The target is an alcohol dehydrogenase-like N-terminal domain-containing protein from Sordariomyceta.

Target sequence: MSTQRNHDGLVLVGARVPYEVRKFPTVSPTGDEIRVNVKWTASTPLDLHQADGGLLVEYPMRTGSTGAGIVVEVGPDVKHFKIGDRVFGFAHQKPEWKTHQEYATAPEWVFGKVR

Starting binder: NEKWDKVRESQRDLVRKIKKSSTLSPEEAGRFLIELLVMNFENLVFVHGADPEESEDFIDFMVELMRKYGFDADELERRLREVKRRQ

Predicted starting complex, target first:
């Protein structure tokens, strides 16, 4: 039995409070998903709005809308990336897509290549 | 075309979420949306293989969506047309 791998991620637990660091499962990609080891992120207006308690939030929540990193795993239906590719993307819809964590997993169409 | 339906739904969801925000001005929200939608479109064309007809359909969809929610659709269209010229 393999041990479940976990990784660190930032969590907003309420409006106008400091971020927390929590452990999350490092999920394996399925279908057209890739897993990216996130190397760089930016704070976006969406991220700042969520921290202030805007209408787009359901606390507690993972954060990070944009990021760049290295593909470390690909699902069976992935067509456009391979392990080792440098990628950049925007990830807004699901917690596991978010970029303020060590590993982000999202469908490949979320990403493009970094030169 | 079913794969692009997932992408269009994600784009619609994003614009709807940003419109419902009460803390960003429409101008700030519009600029943010333009950057994200242009980035997404560039990836669709150059990484994910959207052909010229599909890319035209995406421009029409995103511009109409932005206009529907009162964002600067003209600036988005200008930026998207710039990307398409490189196709």

Every structure and binding outcome below was predicted by computation, and none was measured.

## Candidate 1

With Ser10→Ala/Ser21→Asn/Leu24→Met/Asn43→Gln, computed binding went down from the starting design, which served as the first reference. Binder Ser10 had hydrogen-bonded to target His92 and Gln93, and Asn43 had rested against target Phe111 and Gly112, while the two loop positions made little contact. Losing the serine hydroxyl may have mattered, but no reliable complex emerged to separate the effects.

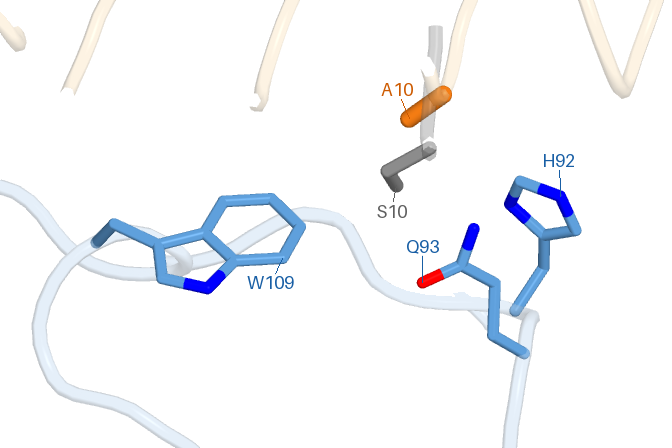
Ser10→Ala near target His92, Gln93 and Trp109, with the old side chain gray, the new one orange and target residues blue. Each close-up shows one of several predicted models, with close polar atoms joined by dashes; some don't hold up in repeat predictions, and the text doesn't count them.

## Candidate 2

Lys17→Arg/Ser22→Arg/Leu36→Ala/Met39→Val left predicted affinity about level, so the reference stayed. Arg17 loosened the contact with target Leu56, and Val39 kept target Phe88 but lost Phe90. Meanwhile, Ala36 still touched Phe90, binder Phe32 now reached it, and Arg22 met target Leu55. The gains and losses may have cancelled.

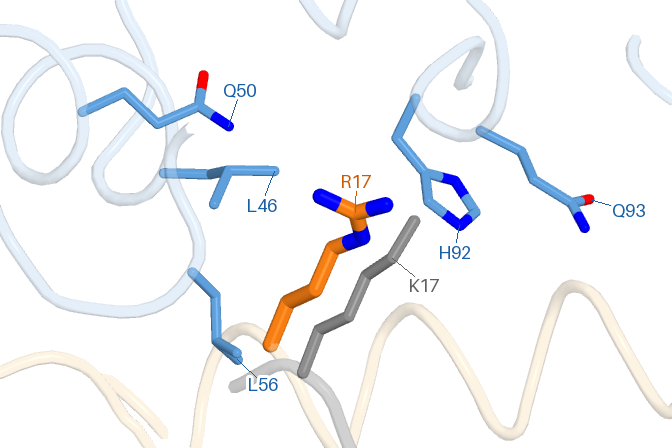
Lys17→Arg with target Leu46, Gln50, Leu56, His92 and Gln93.

## Candidate 3

The predicted effect of Asp13→Glu/Leu14→Val/Lys17→Tyr/Met39→Ala was negative. In the reference, these binder positions together covered target His92, Phe90, Leu56 and Phe88. Shrinking both Leu14 and Met39 plausibly left the two phenylalanines poorly covered, although the candidate could not be placed reliably enough to check.

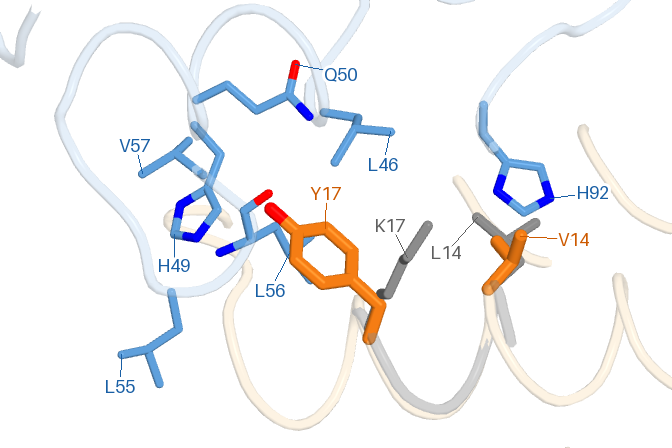
Lys17→Tyr and Leu14→Val laid onto the earlier pose, near target Leu46, Leu56 and His92.

## Candidate 4

The modelled interface deteriorated with Leu36→Ser/Asn43→Met, and the binding mode became uncertain. Binder Leu36 had lain against target Phe90, and Asn43 against Phe111 and Gly112. Alanine at 36 had been tolerated in candidate 2, so serine's polarity or the longer side chain at 43 seemed likelier culprits than lost bulk.

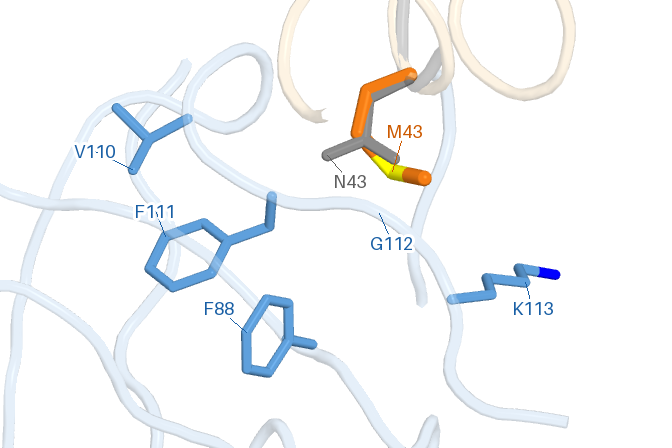
Asn43→Met laid onto the earlier pose, near target Phe88, Phe111 and Gly112.

## Candidate 5

Val7→Met/Phe32→His lowered predicted affinity. Binder Val7 had touched target Trp109, while Phe32 had covered target Thr44, Pro45 and Leu46. Methionine is longer than valine and histidine more polar than phenylalanine, but without a dependable model of the complex, neither mutation could be singled out.

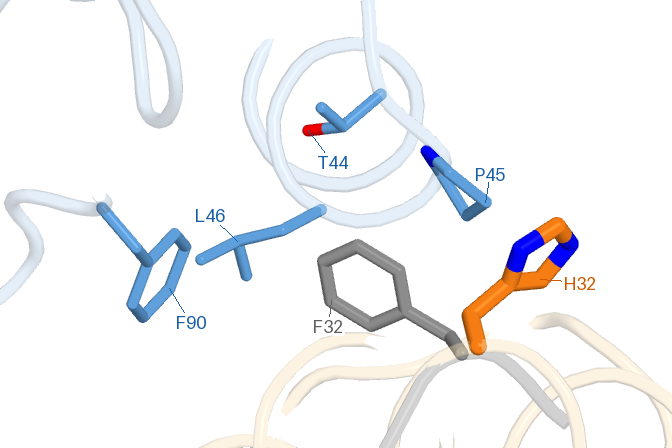
Phe32→His laid onto the earlier pose, beside target Thr44, Pro45, Leu46 and Phe90.

## Candidate 6

On its own, Leu24→Asn sent computed binding down. This binder loop residue had only grazed target Pro45, so its contacts hardly explained why the candidate found no clear placement. A nonpolar side chain here may help hold the loop in shape.

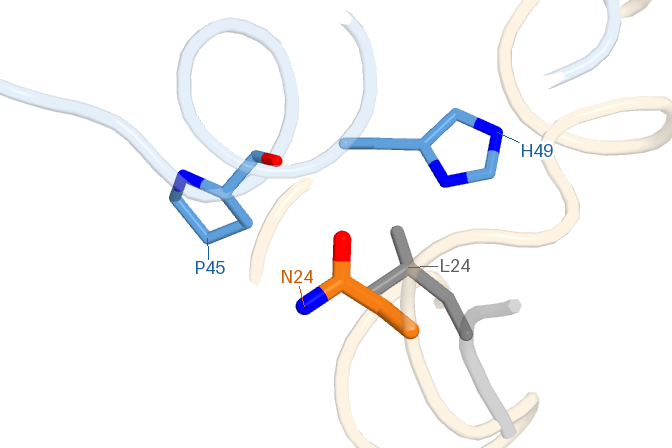
Leu24→Asn laid onto the earlier pose, near target Pro45 and His49.

## Candidate 7

Asn40→Arg raised predicted affinity and became the new reference. Asparagine, in the binder's second helix, had scarcely reached target Trp109. Arginine lay against that residue and hydrogen-bonded to the target backbone at Phe90, Trp109 and Val110. Its long chain and branched guanidinium tip probably suited a cluster of backbone carbonyls beyond asparagine's reach.

Elsewhere, binder Asp13 gained a hydrogen bond to target His92 as Ser10 lost one, and binder Asn43 slipped off target Phe111.

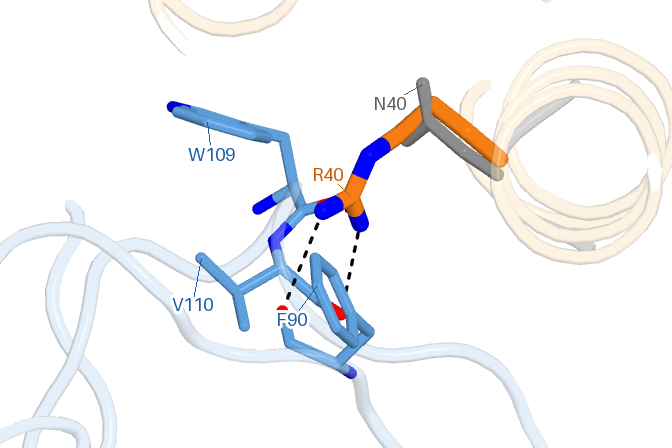
Asn40→Arg with target Phe90, Trp109 and Val110.

## Candidate 8

Computed binding dropped sharply with Lys6→Leu/Leu36→Met/Glu42→Ala/Asn43→Ala, leaving no trustworthy complex. Binder Lys6 had only brushed target Trp109, and Glu42 had no consistent partner. That made Leu36, against target Phe90, and Asn43, against target Gly112, the more obvious suspects, though neither was tested alone.

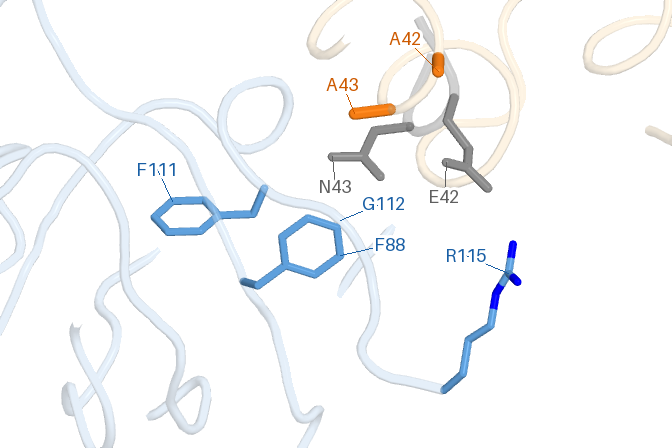
Asn43→Ala and Glu42→Ala laid onto the earlier pose, near target Phe88, Phe111, Gly112 and Arg115.

## Candidate 9

Gln11→Arg/Lys17→Arg had a strongly negative predicted effect. Binder Gln11 had sat at the edge of target Trp109, and Lys17 against target Leu56. Arg17 had appeared in candidate 2 without a net penalty, which cast some suspicion on the added bulk and charge at 11. The background differed, however, and the new pose was too uncertain to interpret.

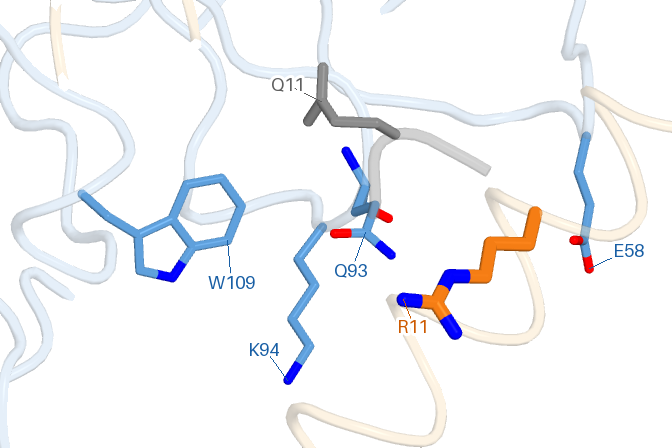
Gln11→Arg laid onto the earlier pose, with target Glu58, Gln93, Lys94 and Trp109.

## Candidate 10

Predicted affinity fell steeply for Val7→Ser/Arg40→Lys, and no convincing binding mode remained. Both binder residues had contacted target Trp109. Lysine preserves the charge but cannot spread hydrogen bonds as widely as guanidinium, so it may have failed to bridge the target backbone. Serine also removed nonpolar surface at 7, which could have contributed.

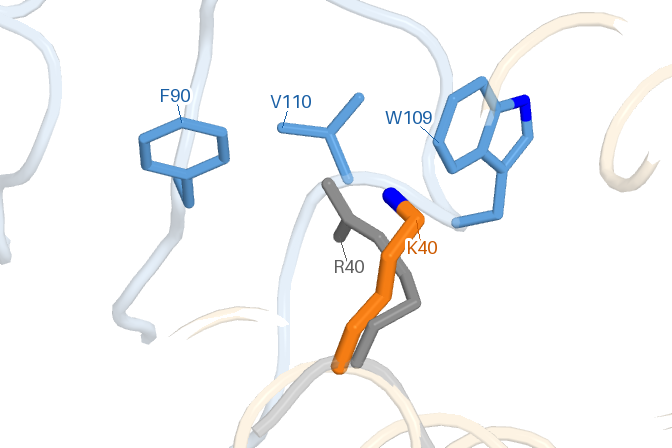
Arg40→Lys laid onto the earlier pose, beside target Phe90, Trp109 and Val110.

## Candidate 11

The modelled interface improved greatly with Ser10→Asn/Leu24→Met, and both mutations entered the reference. Asn10 kept serine's hydrogen bond to target Gln93 and its contact with Trp109. It also fitted against His92 and Gln93 and made a backbone hydrogen bond with His92. Met24 touched target Pro45 as well as His49, which leucine had reached in the previous reference.

Binder Ser21 gained a hydrogen bond to the backbone of target Gly54, Glu28 gained one to His49, and Phe32 reached Phe90. Arg40, however, lost its bonds to Trp109 and Val110. The gain probably reflected a broader fit, and it belonged to the pair: Met24 had also been part of candidate 1, where computed binding fell.

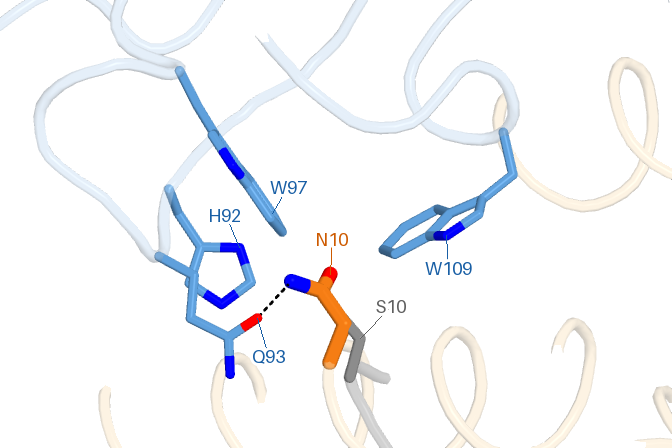
Ser10→Asn with target His92, Gln93, Trp97 and Trp109.

## Candidate 12

With Lys17→Leu/His48→Phe, computed binding went down a long way and the pose became unreliable. Binder Lys17 had by now only skimmed target Leu55. His48 had nestled among target Phe81, Glu108 and Trp109 and hydrogen-bonded to the backbone of Glu108 and Phe111, which a phenyl ring cannot do.

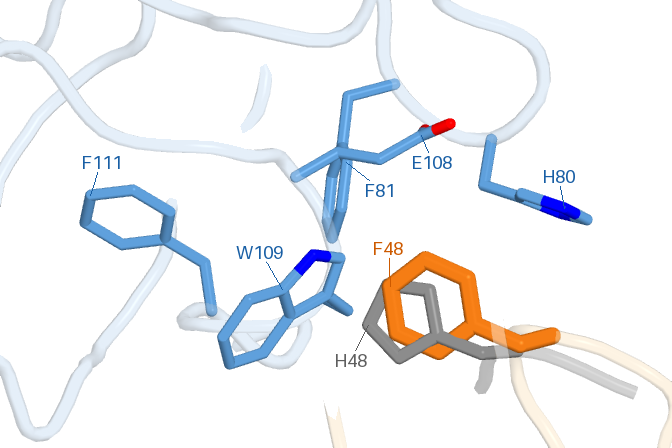
His48→Phe with target His80, Phe81, Glu108, Trp109 and Phe111.

## Candidate 13

Lys17→Leu alone also caused a large fall in predicted affinity, enough that it could account for the previous result. The lysine's faint contact with target Leu55 did not explain this, and the candidate gave no dependable complex. Charge or length at this position may matter in ways that direct contacts miss.

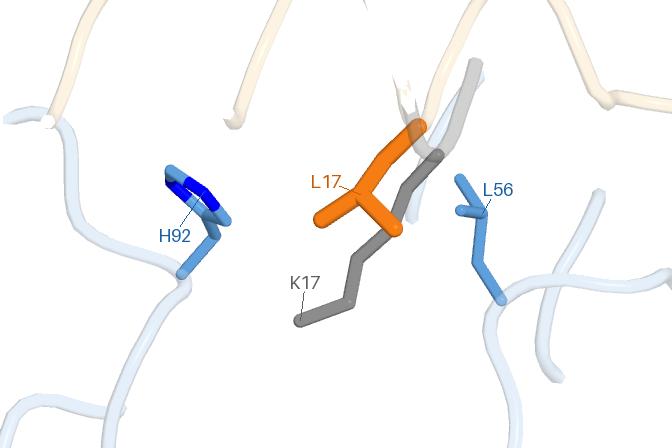
Lys17→Leu near target Leu56 and His92.

## Candidate 14

The predicted effect of His48→Phe by itself was negative, though less severe. Phenylalanine still occupied the site, touching target His80, Phe81, Glu108 and Trp109, but the hydrogen bonds to the Glu108 and Phe111 backbone were gone. Filling the space was apparently not enough without histidine's ring nitrogens.

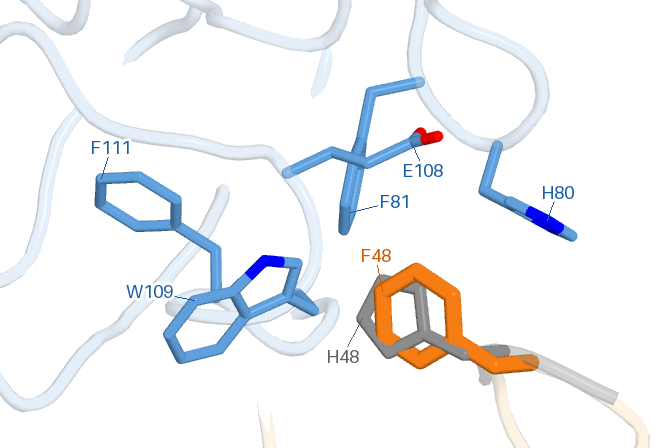
His48→Phe among target His80, Phe81, Glu108, Trp109 and Phe111.

## Candidate 15

Lys20→Glu made the modelled interface deteriorate. The binder's lysine had leaned on target Leu56, whereas the shorter glutamate only glanced off Leu55. The adjoining binder loop also let go: Ser21 lost its contact with Leu55, and both Ser21 and Ser22 lost hydrogen bonds to the backbone of target Gly54. Lysine may have been steadying the loop in this background.

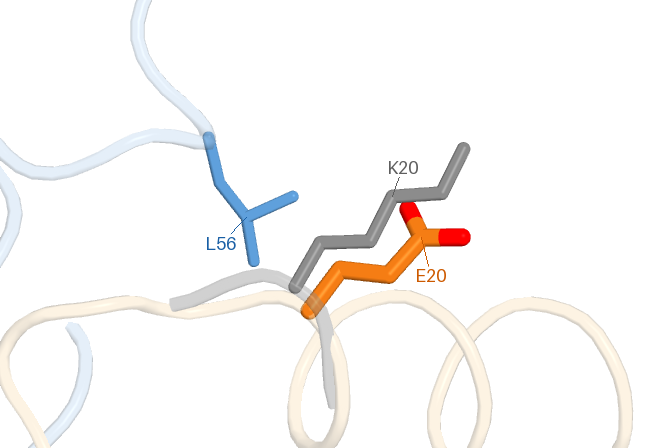
Lys20→Glu beside target Leu56.

## Candidate 16

Computed binding went up with Lys20→Glu/Ser22→Thr/Phe32→Glu/Met39→Phe, and all four were carried into the reference. Met39 had been touching only target Phe88, but Phe39 spread across Phe88, Gly89 and Phe90. Binder Arg40 also recovered its hydrogen bonds to the backbone of target Trp109 and Val110.

Thr22 kept the backbone-to-backbone bond with target Gly54, while Glu20 made only faint contacts. Glu32 retained target Pro45 but gave up Thr44, Leu46 and Phe90. An aromatic ring on an aromatic patch made Phe39 a plausible source of the gain, but it was not isolated. The combination did overcome the predicted cost that Glu20 had carried alone.

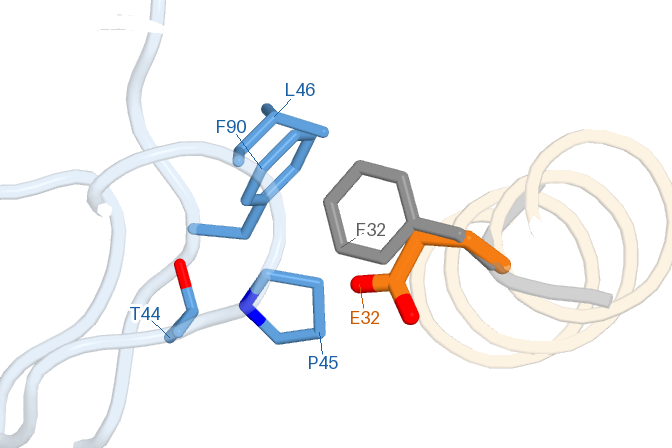
Phe32→Glu with target Thr44, Pro45, Leu46 and Phe90.

## Candidate 17

Phe39→Glu/His48→Phe cut predicted affinity drastically, and the binder could no longer be placed with confidence. Binder Phe39 had covered target Phe88, Gly89 and Phe90, a nonpolar surface ill suited to a carboxylate. That mismatch probably compounded the loss of hydrogen bonding at 48 seen in candidate 14.

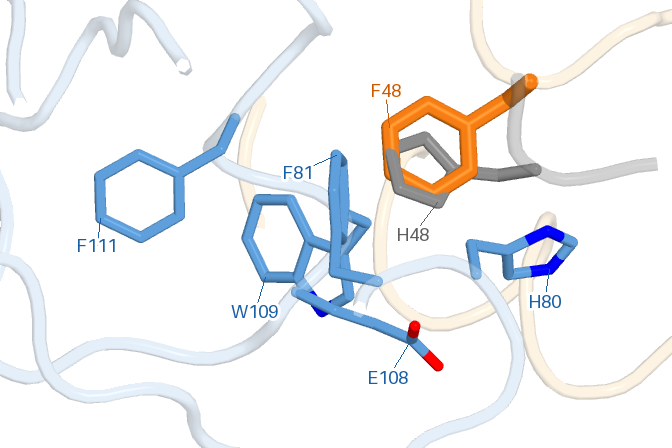
His48→Phe with target His80, Phe81, Glu108, Trp109 and Phe111.

## What the predictions favor

Candidate 16 was the best overall, with a confidently modelled interface and far stronger predicted binding than the start.

Final binder: NEKWDKVRENQRDLVRKIKESTTMSPEEAGRELIELLVFRFENLVFVHGADPEESEDFIDFMVELMRKYGFDADELERRLREVKRRQ

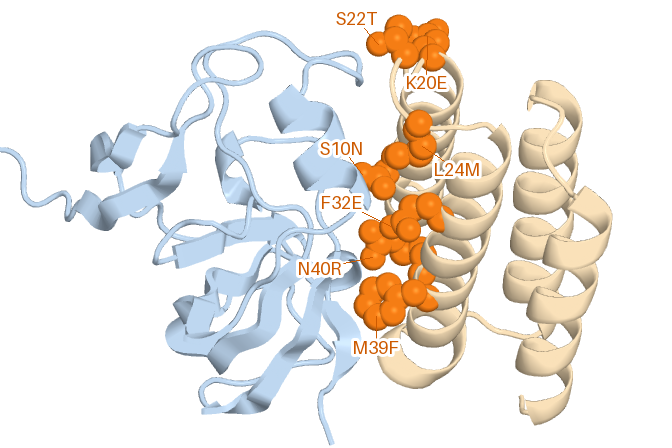
The whole final complex, with the target pale blue, the binder pale orange and side chains that differ from the start as orange spheres.

The predictions favored a binder that covered target Phe88 and Phe90 with nonpolar side chains, here Leu14, Leu36 and Phe39, and met the nearby backbone with polar ones. The clearest single-mutation evidence supported Arg40, reaching the backbone of target Phe90, Trp109 and Val110, and His48, bonding to that of Glu108 and Phe111.

Around that core, the models favored an amide at binder position 10 for target His92 and Gln93, and a nonpolar residue at 24. Binder Ser21, Thr22, Thr23 and Glu28 supplied hydrogen bonds to target Gly54 or His49. Binder Val7 against target Trp109 and Asn43 against Gly112 looked worth keeping, although they were only ever replaced alongside other mutations.

The predictions argued against leucine at binder position 17, asparagine at 24, phenylalanine at 48 and an unaccompanied glutamate at 20. With less certainty, they also disfavored lysine at 40 and an acidic side chain at 39.